# Side-chain substitutions in a minibinder against an *Odoribacter laneus* acyltransferase

The target was an acyltransferase from *Odoribacter laneus*, or possibly one domain of it.

Target sequence: MKKFLKKIINSFIKWHYRECVTFIGENHKLYYSTKIHKTQDSEIVLHSNTRIHGLISCRFGGKVEMGPWSQLGPGSKILCSNSVSVGAYTAIAQNVTICDNNNHPVDPEFRRKMRLTPEGHEMRSWHYAENKPIVIGENVWVGENVRICKGVTIGDNSVIGACSVVTKDVPSNAIAAGNPARIVKTDIHLRKY

Starting binder sequence: SSEEEELEEAILRLFRALKRRPNEDFDRYRREHGGPDSSSWVNSGADATDEDLRRLARRLRRQ

Backbone model:
Amino acid sequence: MKKFLKKIINSFIKWHYRECVTFIGENHKLYYSTKIHKTQDSEIVLHSNTRIHGLISCRFGGKVEMGPWSQLGPGSKILCSNSVSVGAYTAIAQNVTICDNNNHPVDPEFRRKMRLTPEGHEMRSWHYAENKPIVIGENVWVGENVRICKGVTIGDNSVIGACSVVTKDVPSNAIAAGNPARIVKTDIHLRKY
Amino acid sequence: SSEEEELEEAILRLFRALKRRPNEDFDRYRREHGGPDSSSWVNSGADATDEDLRRLARRLRRQ
């Protein structure tokens, strides 16, 4: 009974988001907690065996792609207006924020103008914020409560320590941690069992 | 059979409950982040009718 009910719920949630998500392959796991929002000009692609507990929002023609066996943990968010790609086998833990834009422009005069315009005006949207692609490689472990900033590339097999703020690229086979994140260890693929 | 009809009705009741939250979440999210052009957002199952839910329940019951 529990397995049947879980299957029915997953099927309904996949059906509910069928126009928001391009499902490639099989065994996508979506939950009642899953939230997916996109604009018509945006694209969200979920490959086989992906597990999405959190939020994916894609707007302004952005693209999100989740590779096979990757997951987005509870309370975690992908906020995309350019491009966010997540490689196969990558685990994004809980309460992570992956955001490829600044939300608001950095320019003080532009921000002042935004505050003086009516609420709901196009000038107040993400559209005017800087954005740069985020690329998270294969087999990456992103710890809980991490923030990954615009333009960051995280190389394959790397680990991001919990509560880190990643503002710069992380090479493959590395551990990065802190706010801002620093490389703590390299060549983790060379460790013996 | 009446057992099949009872299962279909139970699934349908579940779907009605499941539909409510995603629609409310979508409306809230759009207000907070979407700006004035609501036509640009994709609104998947928000427009699903009760008949759409019944068709889905029948299909999934057979699996």
């Amino acid at each position: 009974m529990k397995k049947f009910l879980k299957k029915i719920i997953n099927s309904f949630i996949k059906w509910h988001y069928r126009e928001c998500v391009t499902f490639i392959g099989e065994n996508h796991k979506l939950y009642y907690s899953t939230k997916i929002h996109k604009t018509q000009d945006s694209e969200i692609v979920l490959h086989s065996n992906t597990r999405i507990h959190g939020l994916i929002s894609c707007r302004f023609g952005g693209k999100v792609e989740m590779g096979p066996w990757s997951q987005l943990g509870p309370g975690s968010k992908i906020l995309c207006s350019n491009s966010v790609s997540v490689g196969a086998y990558t685990a994004i833990a809980q309460n992570v924020t992956i955001c490829d834009n600044n939300n608001h422009p950095v320019d003080p005069e532009f921000r002042r103008k935004m505050r003086l315009t009516p609420e709901g005006h196009e000038m107040r949207s993400w559209h005017y914020a800087e954005n740069k692609p985020i690329v998270i490689g294969e087999n990456v472990w992103v710890g809980e409560n991490v923030r990954i900033c615009k333009g960051v590339t995280i190389g394959d097999n790397s680990v991001i320590g919990a509560c880190s703020v990643v503002t710069k690229d992380v090479p493959s086979n590395a551990i990065a941690a802190g706010n801002p994140a620093r490389i703590v260890k390299t060549d983790i693929h060379l460790r013996k069992y | 059979s009446s057992e099949e009809e009872e299962l279909e009705e139970a699934i349908l009741r579940l779907f009605r409950a499941l539909k409510r939250r995603p629609n409310e979440d979508f409306d809230r999210y759009r207000r907070e982040h979407g700006g004035p052009d609501s036509s640009s957002w994709v609104n998947s199952g928000a427009d699903a009718t009760d008949e759409d839910l019944r068709r889905l329940a029948r299909r999934l019951r057979r699996q």

Effects on binding were predicted from modelled interfaces, so structures and outcomes alike were computed rather than measured.

## The two helices

The first mutant of the starting design, which served as the baseline, was I11V+D25E+R28D. In the binder's first helix, Ile11 had grazed target Phe4 and Ile8, Asp25 had rested against target Lys35, and Arg28 had no consistent partner. The takeaway was that predicted binding deteriorated, and the substitutions were discarded. The mutant could not be placed reliably on the target, so no contacts explained the loss.

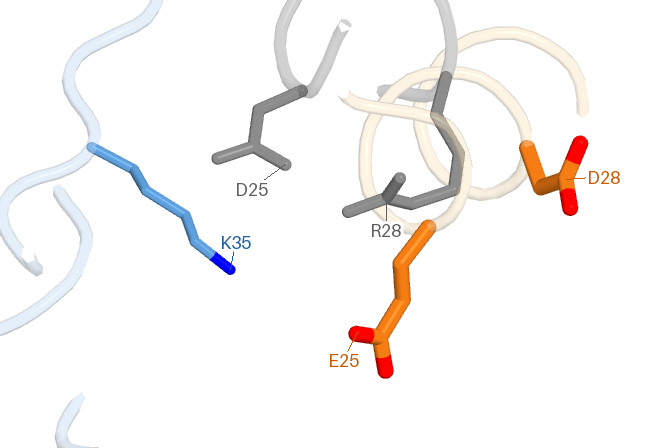
D25E+R28D overlaid on the baseline pose near target Lys35, with old side chains gray, new ones orange and target residues blue. Each close-up shows one of several predicted models, with close polar atoms joined by dashes; the text follows the consensus of the predictions, so the two can differ.

S39P+L53M altered loop residue Ser39, which had brushed target Gln40, and Leu53 of the second helix, which had packed against target Trp15. In silico, the pair lowered affinity sharply. No dependable pose emerged; proline may have strained the loop, or flexible methionine may have fitted the indole ring less well.

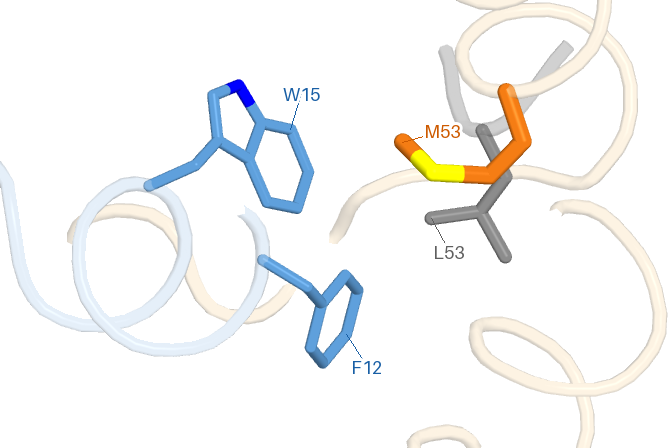
L53M overlaid on the baseline pose, with target Phe12 and Trp15.

I11R+D25Q+A48M revisited the positions beside target Phe4, Ile8 and Lys35, and enlarged loop residue Ala48, a neighbour of target Trp15. When these were introduced, much looser binding was predicted. The pose was uncertain, but a charge beside nonpolar residues, a lost charge beside lysine and crowding at tryptophan were all plausible causes.

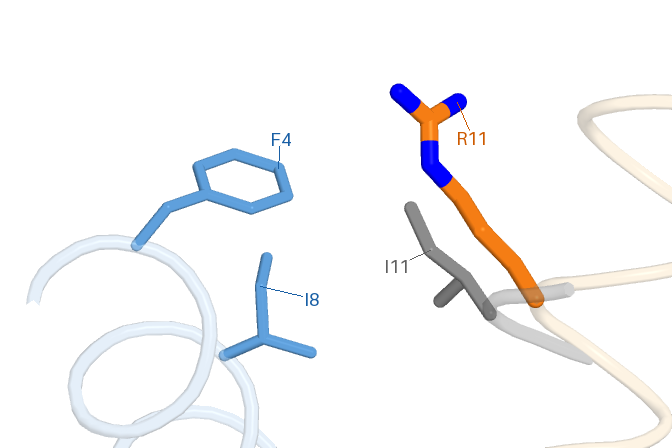
I11R overlaid on the baseline pose, with target Phe4 and Ile8.

F15L+L18E changed two residues of the first helix: Phe15 had lain against target Ile8 and Phe12, and Leu18 against target Ile9, Phe12 and Tyr32. The computed result was weaker binding, with no well-defined complex. Leucine perhaps covered this hydrophobic surface less fully than a ring, and glutamate would be costly to bury there.

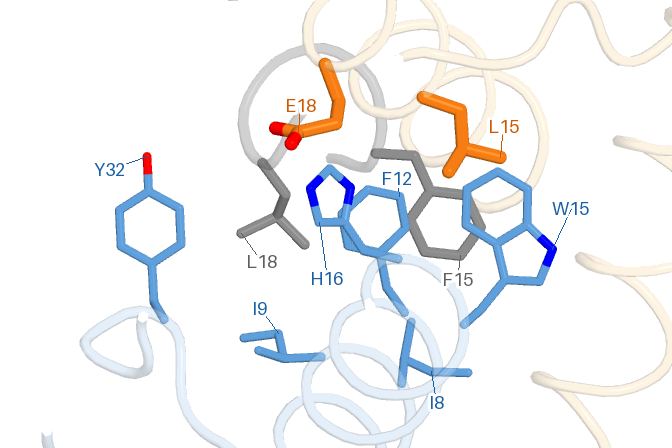
F15L+L18E overlaid on the baseline pose, with target Ile8, Ile9, Phe12 and Tyr32.

## The loop and its flanking helices

Y29T+W41Q+S44R replaced helical Tyr29, which had contacted target His37 and hydrogen-bonded to target Ser57, along with two loop residues. Trp41 had packed against target His37, Lys38, Thr39 and Arg59, while Ser44 had bonded to the target backbone at His16, Glu19 and Cys20. In silico, affinity fell. Without a trustworthy pose, the loss of two aromatic rings could not be distinguished from crowding at the serine site.

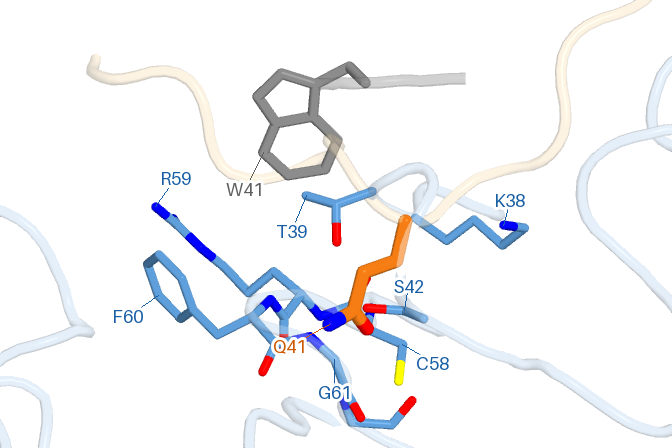
W41Q overlaid on the baseline pose, with target Lys38, Thr39 and Arg59.

L18R+L60Q exchanged a leucine in each helix, Leu18 beside target Ile9, Phe12 and Tyr32, and Leu60 beside target Ile8 and Ser11. Introducing both gave far looser predicted binding and no settled placement. Polar side chains probably suited this largely nonpolar face poorly.

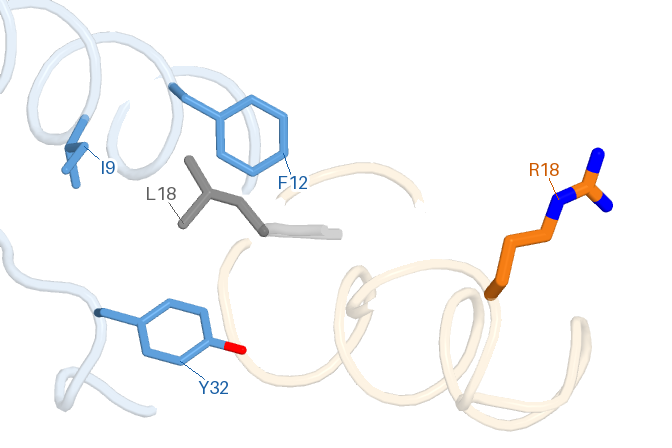
L18R overlaid on the baseline pose, with target Ile9, Phe12 and Tyr32.

F15E+G45L+Q63W altered Phe15, the partner of target Ile8 and Phe12; Gly45, whose backbone had bonded to that of target His16; and terminal Gln63, which had skimmed target Lys7. The takeaway was a large deterioration in predicted binding. New contacts could not be assigned, although glutamate may have disrupted hydrophobic packing, and leucine may have resisted a loop conformation open to glycine.

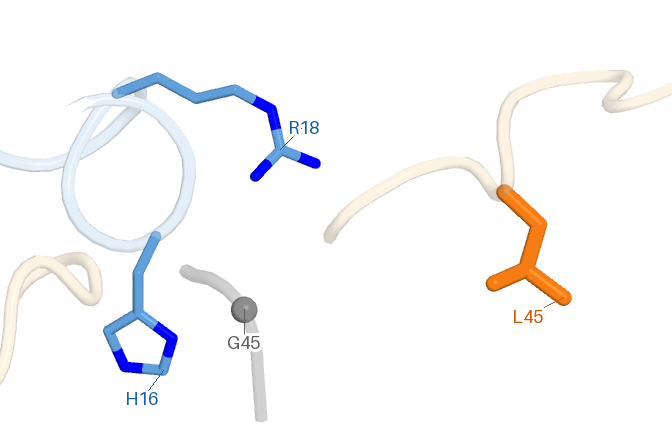
G45L overlaid on the baseline pose, with target His16 and Arg18.

V42N+R59M replaced loop residue Val42, which had nestled among target Glu19, Cys20, Lys38 and Gln40 and shared a backbone hydrogen bond with that lysine. The binder's own Arg59 had only brushed target Trp15. In silico, the mutant lost affinity and lacked a reliable pose. Branched valine may have held the backbone in register better than asparagine could.

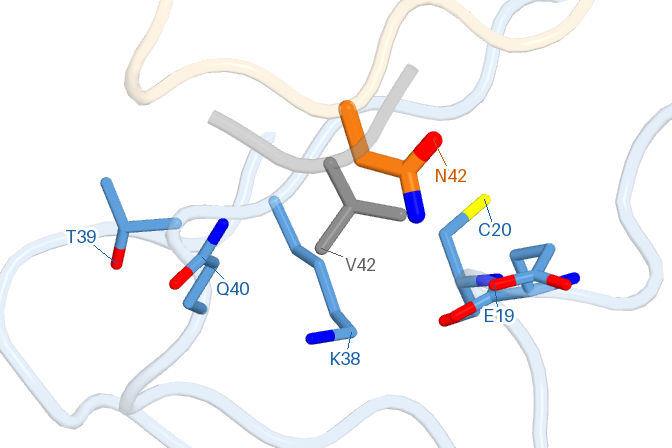
V42N with target Glu19, Cys20, Lys38 and Gln40.

In the first helix, L14F+F26H changed Leu14, at the fringe of target Leu5, Ile8 and Ile9, and Phe26, which had leaned on target His37. With both introduced, looser binding was predicted. The geometry remained unresolved, leaving either added bulk at position 14 or a more polar ring at 26 as a possible cause.

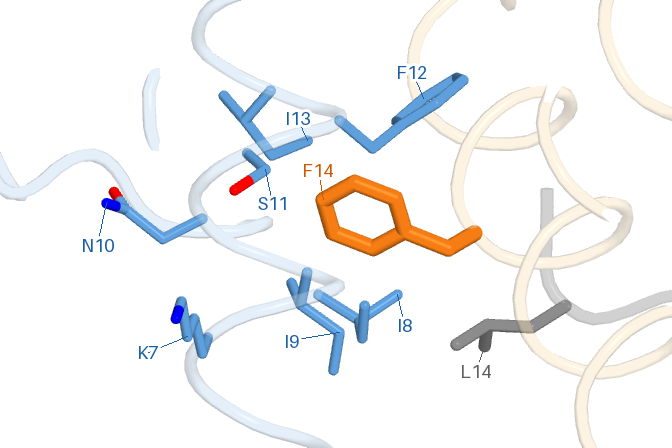
L14F overlaid on the baseline pose, with target residues Lys7 to Ile13.

Y29N+W41L+V42N altered the tyrosine at target His37 and Ser57 together with the two loop residues gathered around target Lys38. The computed verdict was poorer binding, without a convincing pose. All three positions had featured in earlier losses, which suggested that their packing mattered, although none had been changed alone.

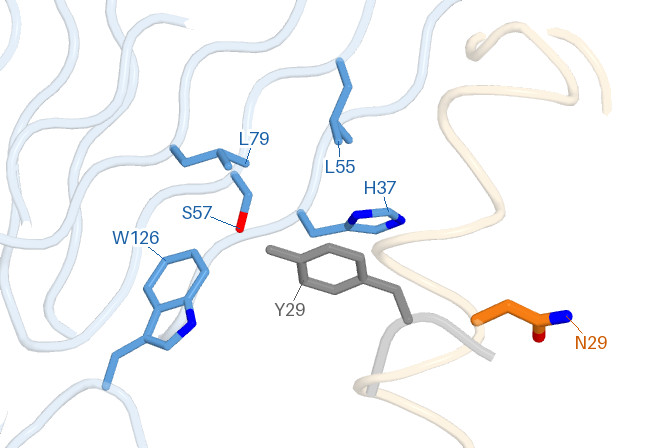
Y29N overlaid on the baseline pose, with target His37 and Ser57.

L18I+P36N combined an isomer of Leu18, facing target Ile9, Phe12 and Tyr32, with replacement of loop residue Pro36, which had met target Gly120 and His121. In silico, affinity declined. No secure contacts were obtained; isoleucine's lower helix propensity or the loss of proline's rigidity might have been responsible.

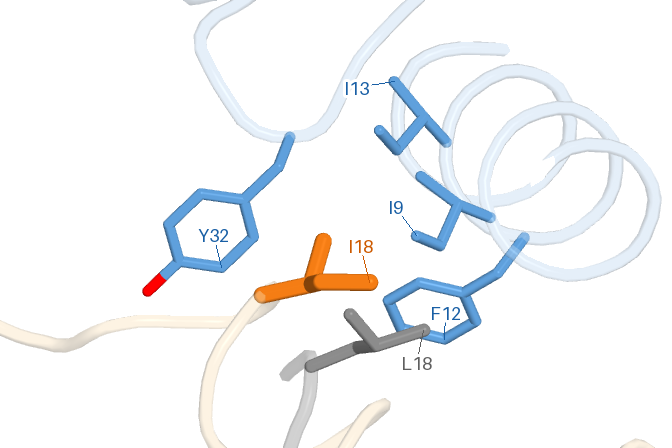
L18I with target Ile9, Phe12, Ile13 and Tyr32.

G35N+L60A changed loop residue Gly35, in marginal contact with target Gly120, and shortened Leu60, which had covered target Ile8 and Ser11. Their introduction loosened predicted binding and left the pose in doubt. Alanine may have been too short to reach the target, consistent with the earlier loss involving L60Q, but an effect on the loop was also possible.

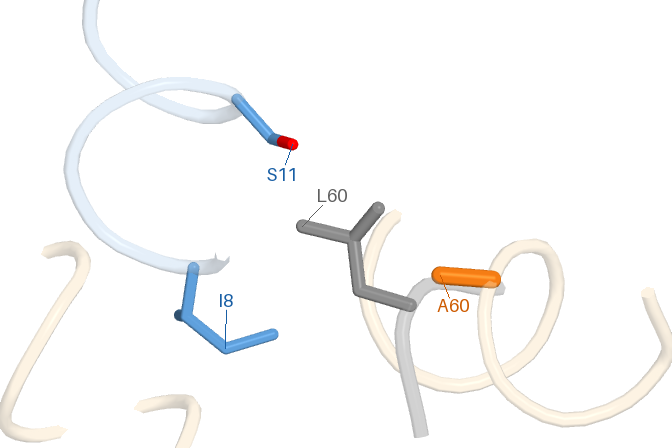
L60A overlaid on the baseline pose, with target Ile8 and Ser11.

## The surface around target Phe12 and His16

L7M+L18G+P22A lay wholly in the first helix, where Leu7 had touched target Phe4, Leu18 target Ile9, Phe12 and Tyr32, and Pro22 target His16. The takeaway was that predicted binding held roughly steady, so the starting design remained the baseline. Met7 and Ala22 kept their predecessors' partners, whereas Gly18 only grazed target Phe12 and Tyr32. Binder Ser44 traded its hydrogen bond to target Glu19 for packing. Leu18 thus appeared dispensable, unless the other substitutions compensated, and earlier losses involving it more likely reflected the incoming side chains or the accompanying changes.

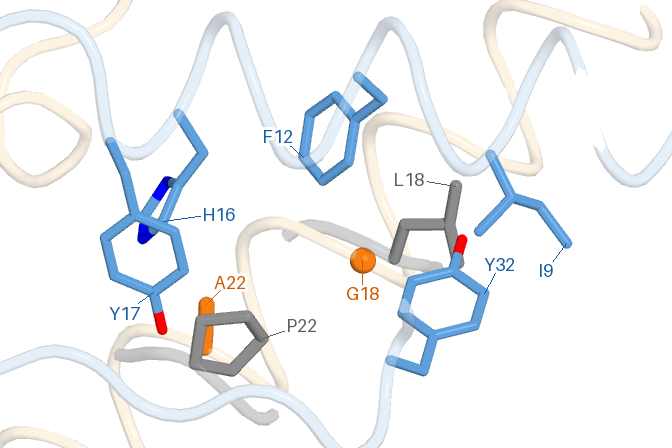
L18G+P22A with target Ile9, Phe12, His16 and Tyr32.

F15W+D25G+L53Y enlarged Phe15, at target Ile8 and Phe12, and Leu53, at target Trp15, while removing the Asp25 side chain from beside target Lys35. In silico, affinity dropped, and the complex was poorly defined. The larger rings may have overfilled their sites, or glycine may have cost a useful charge.

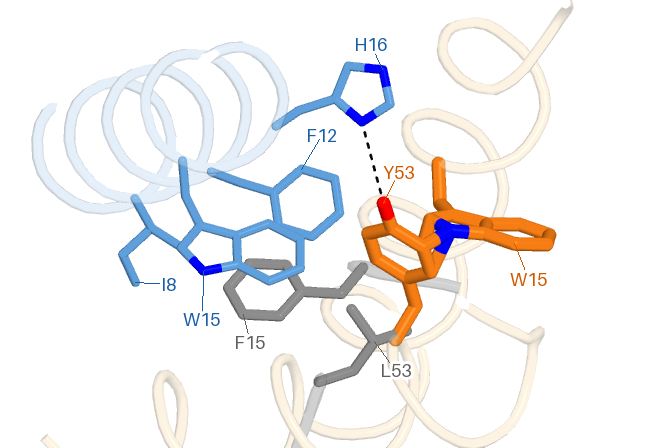
F15W+L53Y with target Ile8, Phe12, Trp15 and His16.

P22L+D37N+D52E changed Pro22, against target His16; loop residue Asp37, which had no lasting target contact; and Asp52 of the second helix, at the edge of target Trp15. When these were introduced, much tighter binding was predicted, and the mutant became the baseline. Leu22 still packed against target His16, Asn37 remained free, and Glu52 stayed peripheral. Elsewhere, Ser44 gained packing with target Glu19 and Leu18 lost it with target Ile9. These modest shifts did not explain so large a gain. Leucine plausibly regularized the helix and offered more nonpolar surface, but the mutant containing P22A had removed the same proline without net benefit, and no substitution was isolated.

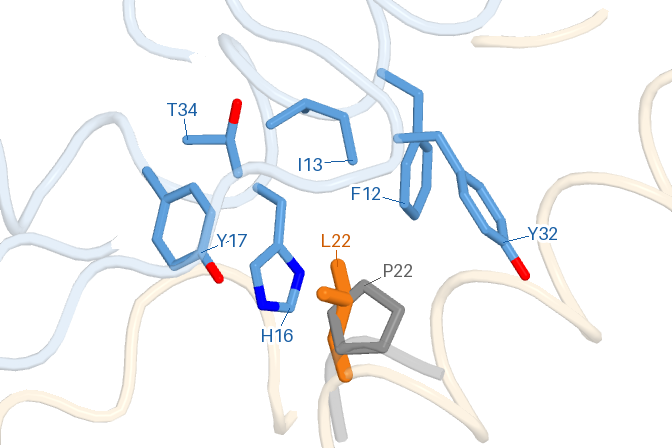
P22L with target Phe12, His16, Tyr17 and Tyr32.

## The stretch from target Tyr32 to Gln40

On this baseline, F15Y+R21P+N37D added a hydroxyl to Phe15, beside target Ile8 and Phe12, and reverted the non-contacting Asn37. It also replaced Arg21, which had packed against target Tyr32 and bonded to its backbone while lying near the like-charged target Lys35. The computed outcome was a marked deterioration, with no credible pose. Proline may have distorted the first helix, and the hydroxyl may have been awkward to bury; the reversion's share was unknown.

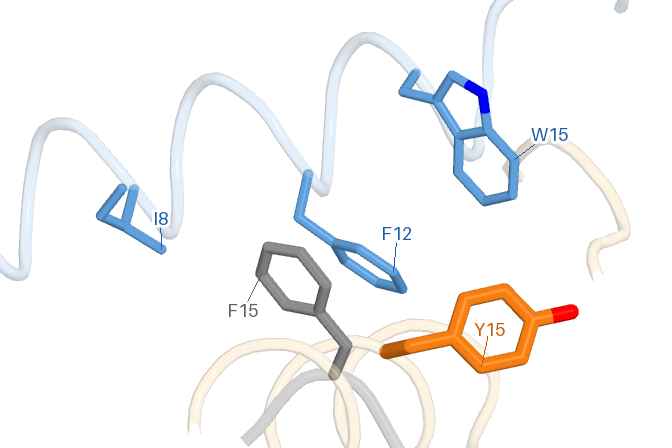
F15Y overlaid on the baseline pose, with target Ile8, Phe12 and Trp15.

F15W+R21Y again changed the ring facing target Ile8 and Phe12 and the arginine bonded to target Tyr32. In silico, affinity fell steeply, and the binder could not be positioned with confidence. Every mutant altering Phe15 had fared worse, suggesting a close fit for phenylalanine, although losing the arginine's hydrogen bond could also have contributed.

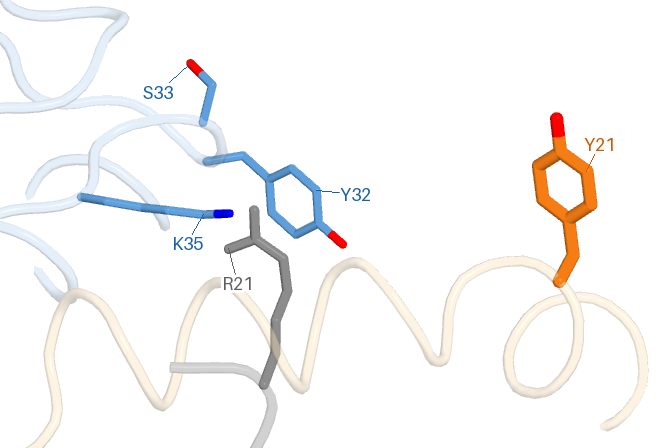
R21Y overlaid on the baseline pose, with target Tyr32, Ser33 and Lys35.

Y29H+S40L replaced Tyr29, which had packed against target His37 and bonded to target Ser57, and loop residue Ser40, whose backbone had paired with that of target Gln40. Introducing them gave tighter predicted binding, and both were carried forward. His29 and Leu40 preserved those interactions. In the first helix, Ile11 gained packing with target Ile8, Arg21 no longer lay near target Lys35, and Phe26 lost contact with target His37. The smaller ring may have let the helix settle with less charge repulsion, although Leu40 could equally have helped by shaping the loop.

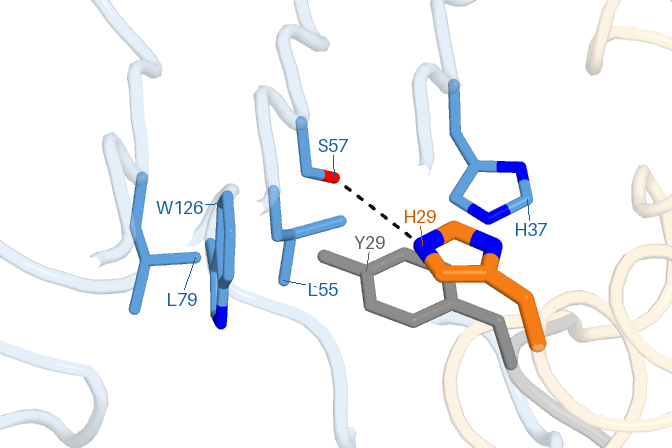
Y29H with target His37, Leu55, Ser57, Leu79 and Trp126.

## The interface as a whole

The best design carried P22L+Y29H+D37N+S40L+D52E and was predicted to bind far better than the start, with a confidently modelled interface.

Final binder sequence: SSEEEELEEAILRLFRALKRRLNEDFDRHRREHGGPNSSLWVNSGADATDEELRRLARRLRRQ

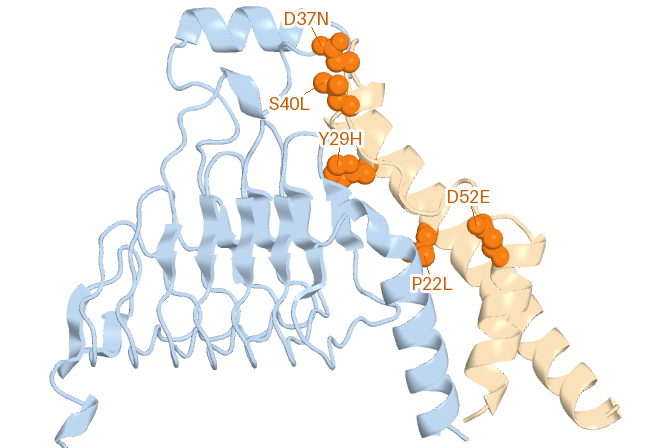
The final complex, with the target pale blue, the binder pale orange and side chains that differ from the start as orange spheres.

Because substitutions always came in groups, preferences at single positions remained inferences. Along the target helix bearing Phe4, Ile8, Phe12 and Trp15, the predictions favored a well-fitted hydrophobic face: phenylalanine at binder position 15, aliphatic residues at 11, 53 and 60, and small Ala48, supported by Leu7 and Leu56. Further along the binder's first helix, they favored Leu22 against target His16, Arg21 bonded to target Tyr32, Asp25 in a salt bridge with target Lys35, and a hydrogen-bonding ring at 29 beside target His37 and Ser57.

In the loop, the predictions favored aromatic Trp41 and branched Val42, backbone pairing from positions 40 and 42 to target Gln40 and Lys38, and small residues at 44 and 45. They disfavored mutants that put charged or polar groups on the hydrophobic face, enlarged its side chains, placed proline at helical position 21, or stripped the loop of its nonpolar anchors.